Engineer: The target is a reductase from Hypocreales fungi, possibly just one domain of it, and the binder is a nanobody.

Target sequence: MPRKSTTPSFSEKDIPDLKGYVIIVTGGNSGIGYETSFQLAKRGARVYIGGRSIKRVEDAIDQMNQAHGAKLDIRFLRLDLNDLK

Starting nanobody: QVQLVESGGGLVQAGGSLRLSCAASERTDSIKSVGWFRQAPGKEREFVAAIIIAYGVTDYADSVKGRFTISRDNNKNTISLQMNSLKPEDTAVYYCAAGGLPILSDDSSKWAHWGQGTQVTVSS

A model of the two together, with the target as the first chain:
Amino acid sequence: MPRKSTTPSFSEKDIPDLKGYVIIVTGGNSGIGYETSFQLAKRGARVYIGGRSIKRVEDAIDQMNQAHGAKLDIRFLRLDLNDLK
Amino acid sequence: QVQLVESGGGLVQAGGSLRLSCAASERTDSIKSVGWFRQAPGKEREFVAAIIIAYGVTDYADSVKGRFTISRDNNKNTISLQMNSLKPEDTAVYYCAAGGLPILSDDSSKWAHWGQGTQVTVSS
């Protein structure tokens, strides 16, 4: 039998709104940035959390994965002395 | 009103390489992301690669990952797509697109500005 389009999206809002997006959230390891990163990733986005400390960002990512119950596509982006100034 | 101009397309044998370039008509900081899409005859326009300029964050379609590289040429302030190990299925019109936000999307409808396209033909 065909496996296509047994999509739960018919009557539900489960389809990823942000699948295929790549988004950077600075300060995404704490506060409102943490929640923003979490919500974007849950909708299917690839999220880069910009920060200076890989340990703090990785700790935040681990926390989000645990809270979600599965691995989210969230990655560290180093913003140390960046050329963006 | 930003005008984008692609260059570097052409005819190449399978296994060969081409380098595409995307230049904007104006020097403006309003362009934050650049993407490449392609459209083969009878197919829908599909995502190839994209970059968030300020951060150098990239994304690639699975079909080109490892063969294509998107990069910023700091000396020329252009965005290039290096295409290696080309295959006949890479034959398409390649389009450059630009966005005003540091966000990438593989959905062509999410991009505001487009070039006219450059033909890439890969013969077997």

Where is the site?

Analyst: It centers on the target's strand from Tyr21 to Ile24, with Gly20, Arg46, Tyr48, Leu77 and Leu79 nearby. The binder meets it with CDR2 (changes here at positions 52 to 59) and CDR3 (100 to 110), numbered sequentially, not by an antibody scheme. All structures and effects here are model predictions, untested by experiment.

Engineer: With the start as the reference, what does P102V/I103G do? Binder Pro102 grazes target Val22 and Ile24, while Ile103 rests against Tyr21 and Ile23.

Analyst: The predicted effect is strongly negative, with no reliable pose. Glycine removes a hydrophobic side chain and may loosen CDR3, though valine could also contribute.

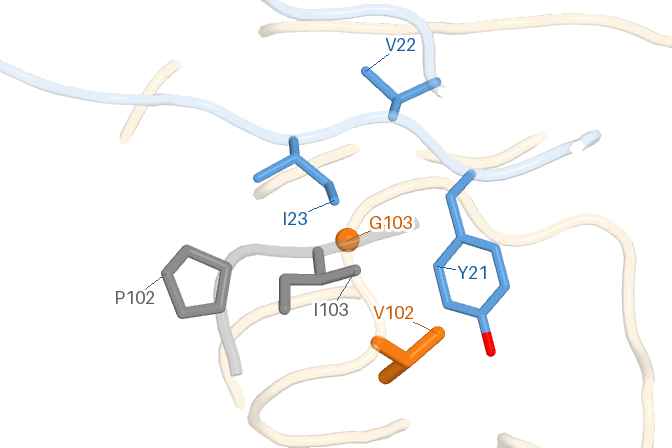
P102V/I103G overlaid on the reference pose near target Tyr21, Val22 and Ile23, with old side chains gray, new ones orange and target residues blue. The close-ups each come from a single predicted structure, whose polar contacts are dashed; a bond that most other predictions lack is treated as absent in the text.

Engineer: And I52L/I103F? Binder Ile52 touches target Ile24, and Ile103 touches Tyr21 and Ile23.

Analyst: It is a poorer predicted binder, and its placement is uncertain. Both side chains stay hydrophobic, so shape or bulk may be the problem.

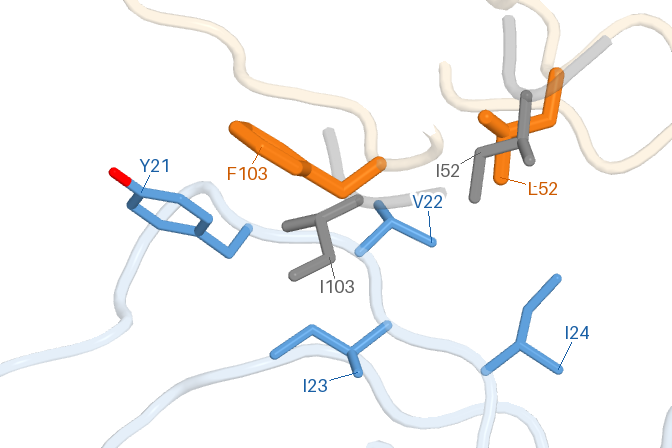
I52L/I103F beside target Tyr21 through Ile24.

Engineer: What about A54G/D107K? Neither old residue touches the target steadily.

Analyst: That is computed to be favorable and becomes the reference. Binder Lys107 hydrogen-bonds to the backbone of target Lys19 and lies against Tyr21, while Gly54 makes no steady contact. Lysine's long, hydrogen-donating side chain plausibly helps, but the changes aren't separated.

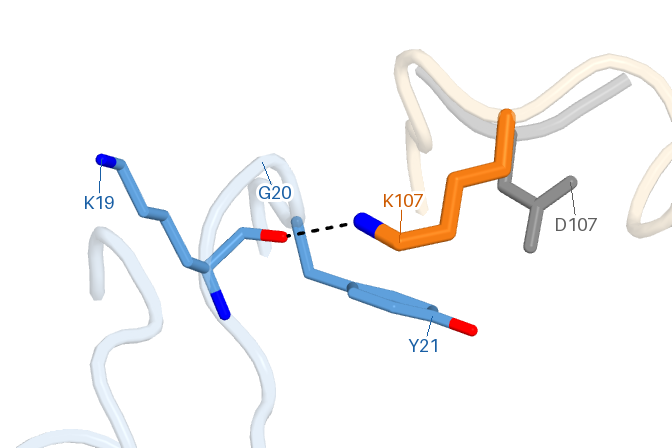
D107K near target Lys19, Gly20 and Tyr21.

Engineer: How about P102L/L104V/K110W? Binder Pro102 brushes target Val22, Ile23 and Ile24, Leu104 touches Val22 and bonds to its backbone, and Lys110 meets Tyr21.

Analyst: This is predicted to diminish binding sharply. No dependable pose emerges, so contacts can't identify the cause.

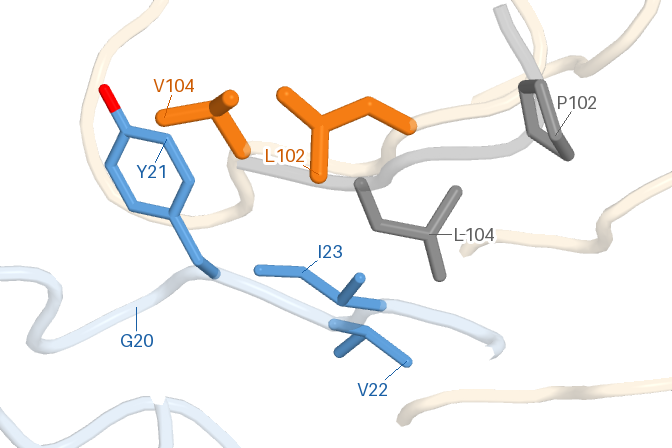
P102L and L104V beside target Gly20 through Ile23.

Engineer: And P102L alone, replacing that lightly touching proline?

Analyst: The predicted effect is positive, so the reference now includes it. Binder Leu102 nestles against target Ile24 and forms a backbone hydrogen bond with it. Proline lacks an amide hydrogen, so leucine probably extends the strand-like pairing while adding nonpolar surface.

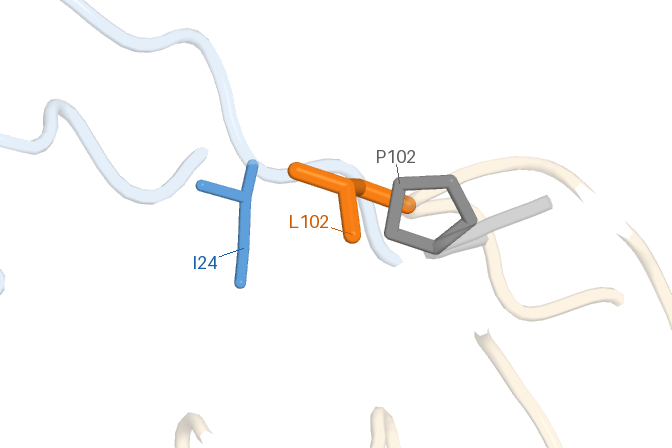
P102L beside target Ile24.

Engineer: What happens with Y55R/D59S? Binder Tyr55 covers target Ile24, Leu77, Leu79 and Leu84, while Asp59 touches Val22 and forms a salt bridge with Arg46.

Analyst: It is a much poorer predicted binder, without a trustworthy pose. Arginine brings charge to an oily patch and serine cannot form the salt bridge, and either could be costly.

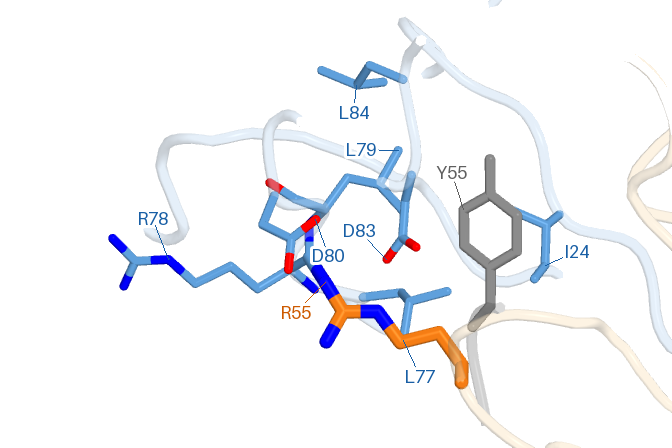
Y55R near target Ile24, Leu77, Leu79 and Leu84.

Engineer: And D59E/D106E? Binder Asp59 pairs with target Arg46, and Asp106 sits against Gly20, bonding backbone to backbone.

Analyst: The pair is computed to be highly unfavorable. Both glutamates keep the old contacts, but binder Lys107 loses its hold on target Lys19 and Tyr21. The longer side chains may shift the loop.

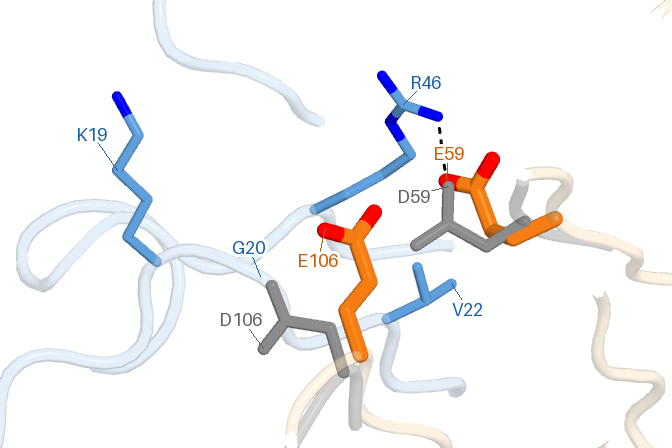
D59E/D106E with target Lys19, Gly20, Val22 and Arg46.

Engineer: What of G54V/Y55N/V57G? Binder Gly54 skims target Leu84, Tyr55 covers the leucine-rich patch, and Val57 meets Ile24, Tyr48 and Leu77.

Analyst: The predicted effect is heavily negative, and the binder finds no convincing position. Asparagine and glycine probably leave too little nonpolar surface for that patch.

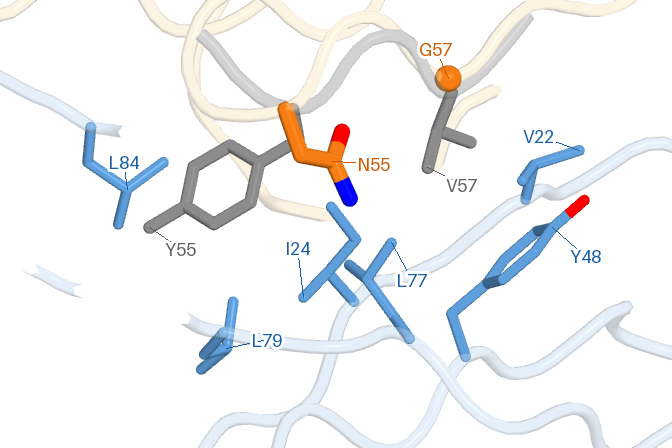
Y55N and V57G overlaid on the reference pose near target Ile24, Tyr48, Leu77 and Leu79.

Engineer: And G54L/Y55T/V57W, replacing the same residues over that patch?

Analyst: That is predicted to diminish binding greatly, also without a reliable pose. Threonine may cover too little, and leucine or tryptophan may crowd the site.

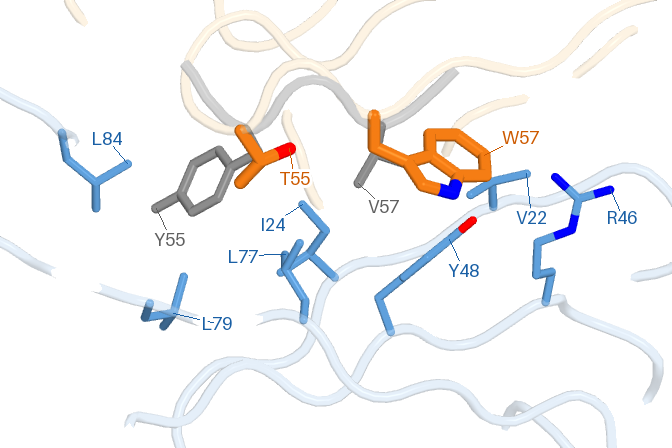
Y55T and V57W overlaid on the reference pose near target Ile24, Tyr48, Leu77 and Leu79.

Engineer: How does G100N/L104V/K110W fare? Binder Gly100 has no steady contact, Leu104 pairs with target Val22, and Lys110 touches Tyr21.

Analyst: It is a better predicted binder and becomes the reference. Binder Val104 keeps the Val22 interactions, Trp110 takes over against Tyr21 and Lys107 leaves that ring, while Asn100 makes no steady contact. Valine suits strands and tryptophan suits aromatic neighbors, yet both appeared in the unfavorable P102L/L104V/K110W. Asn100 is the only difference, so it seems to matter in this combination, perhaps by shaping CDR3. The contacts don't explain it.

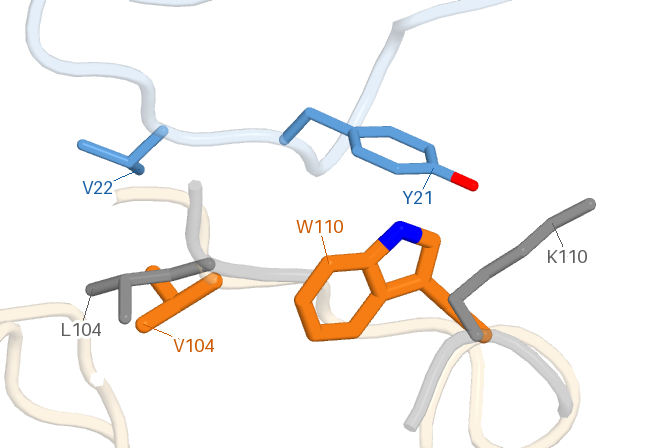
L104V and K110W beside target Tyr21 and Val22.

Engineer: What about V57I/D59K? Binder Val57 touches target Ile24, Tyr48 and Leu77, and Asp59 bridges to Arg46.

Analyst: This is computed to be unfavorable. Binder Ile57 keeps only Tyr48, and Lys59 touches Gly20 and Val22 with no salt bridge. Reduced hydrophobic contact and a positive charge near Arg46 could both contribute.

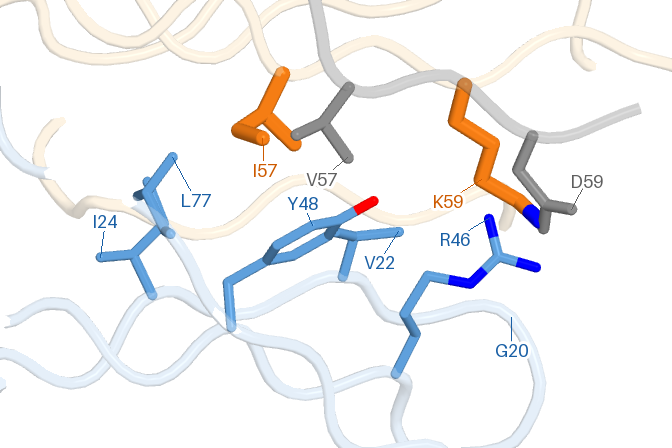
V57I/D59K with target Gly20, Val22, Ile24, Arg46, Tyr48 and Leu77.

Engineer: And I103V, where the isoleucine spans target Tyr21 and Ile23?

Analyst: The predicted effect is about neutral, and the reference keeps isoleucine. Valine holds Ile23 but loses Tyr21, suggesting that a smaller branched hydrophobe suffices.

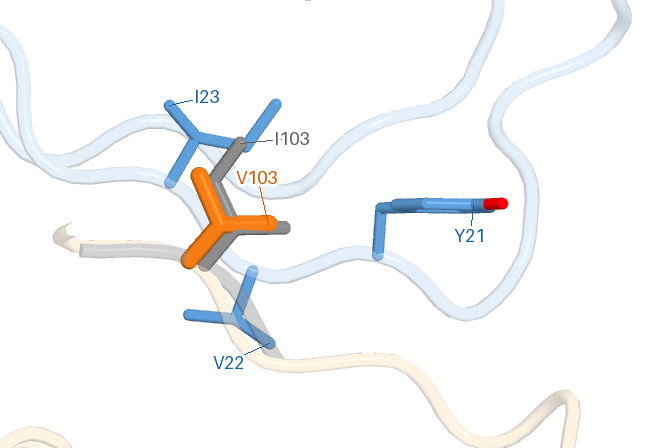
I103V beside target Tyr21, Val22 and Ile23.

Engineer: What does Y55F/D106G do? Binder Tyr55 lies on target Ile24, Leu77 and Leu79, and Asp106 touches and bonds to Gly20.

Analyst: It is predicted to diminish binding substantially. Binder Phe55 keeps those contacts and adds Leu84, while Gly106 retains only the backbone bond. Lys107 regains Tyr21 but loses its Lys19 bond, which also broke in D59E/D106E. Asp106 may therefore position the loop, though the missing tyrosine hydroxyl could matter too.

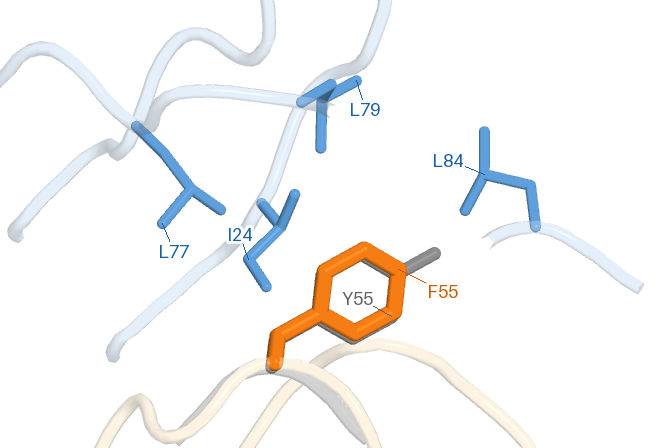
Y55F with target Ile24, Leu77, Leu79 and Leu84.

Engineer: How about S105Y? That binder serine lies against target Tyr21.

Analyst: The predicted effect is severely negative, leaving no credible pose. A large ring probably doesn't fit so close to the paired backbones.

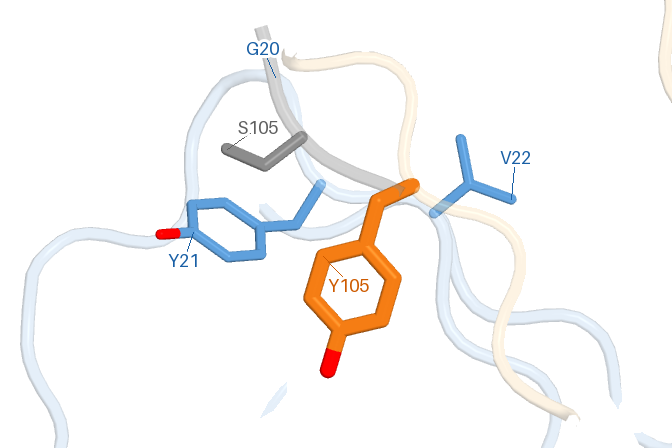
S105Y beside target Gly20, Tyr21 and Val22.

Engineer: And V104S/K107M/W110F? Binder Val104 pairs with target Val22, Lys107 bonds to Lys19, and Trp110 meets Tyr21.

Analyst: This design is a far poorer predicted binder, with unresolved placement. Serine gives up nonpolar contact, methionine lacks lysine's donor group and phenylalanine offers a smaller ring, so any could contribute.

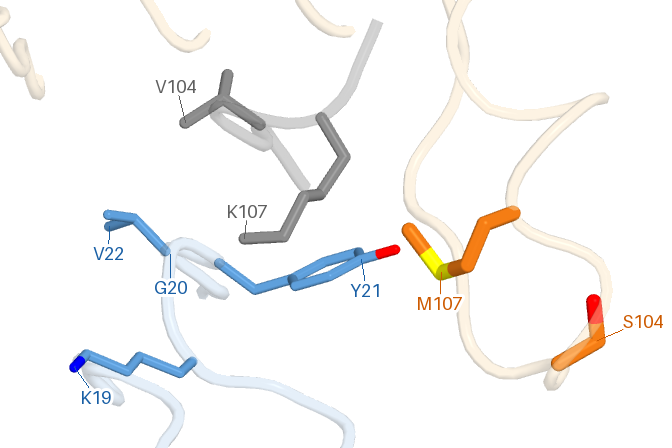
V104S and K107M overlaid on the reference pose near target Lys19 through Val22.

Engineer: What about D59S/L102Q? Binder Asp59 engages target Val22 and Arg46, and Leu102 touches and bonds to Ile24.

Analyst: It is computed to be strongly unfavorable. Binder Ser59 loses the salt bridge and only grazes Val22, while Gln102 keeps the backbone bond but loses the snug fit against Ile24. Backbone pairing apparently cannot make up for those losses.

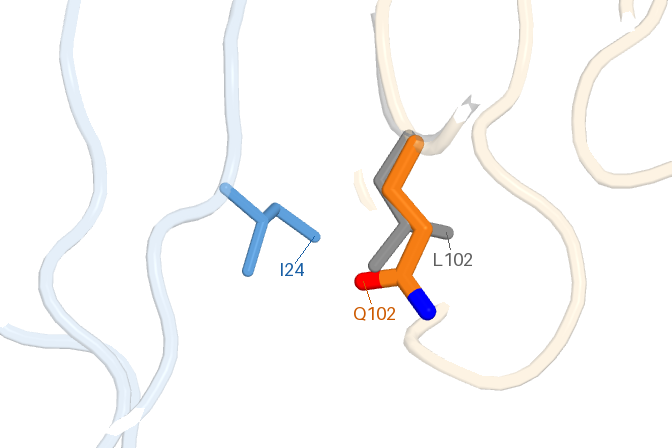
L102Q beside target Ile24.

Engineer: Which design is best overall?

Analyst: The one carrying A54G/G100N/P102L/L104V/D107K/K110W, a far better predicted binder than the start, with a confidently modelled interface.

Its sequence: QVQLVESGGGLVQAGGSLRLSCAASERTDSIKSVGWFRQAPGKEREFVAAIIIGYGVTDYADSVKGRFTISRDNNKNTISLQMNSLKPEDTAVYYCAAGNLLIVSDKSSWWAHWGQGTQVTVSS

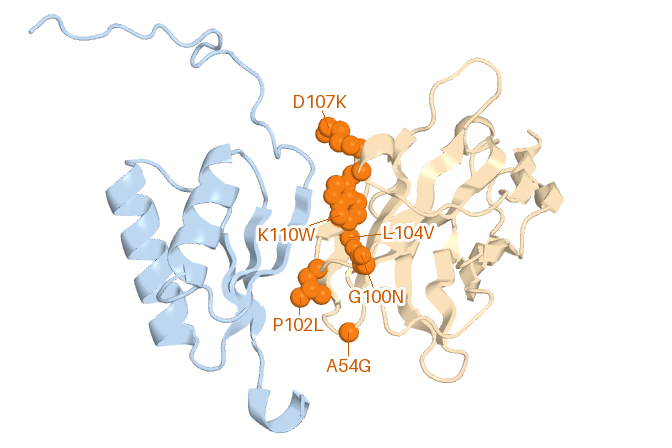
The final complex, with the target pale blue, the binder pale orange and side chains that differ from the start as orange spheres.

Engineer: So what does this target want from a binder?

Analyst: The predictions favor a CDR3 that pairs like a strand, with binder positions 102, 104 and 106 bonding to the backbones of target Ile24, Val22 and Gly20. They favor leucine at 102, branched hydrophobes at 103 and 104, a small residue at 105 and aspartate at 106. Lys107 reaches target Lys19, and Trp110, favorable in a design with Asn100, meets Tyr21. In CDR2, they favor Ile52, Tyr55 and Val57 over the hydrophobic patch around target Ile24, and Asp59 opposite Arg46.

They argue against bulk at 105, polar replacements at the hydrophobic contacts, losing the acid at 59 and disturbing the bond to Lys19. Most of this comes from combined changes, so the individual preferences remain inferences.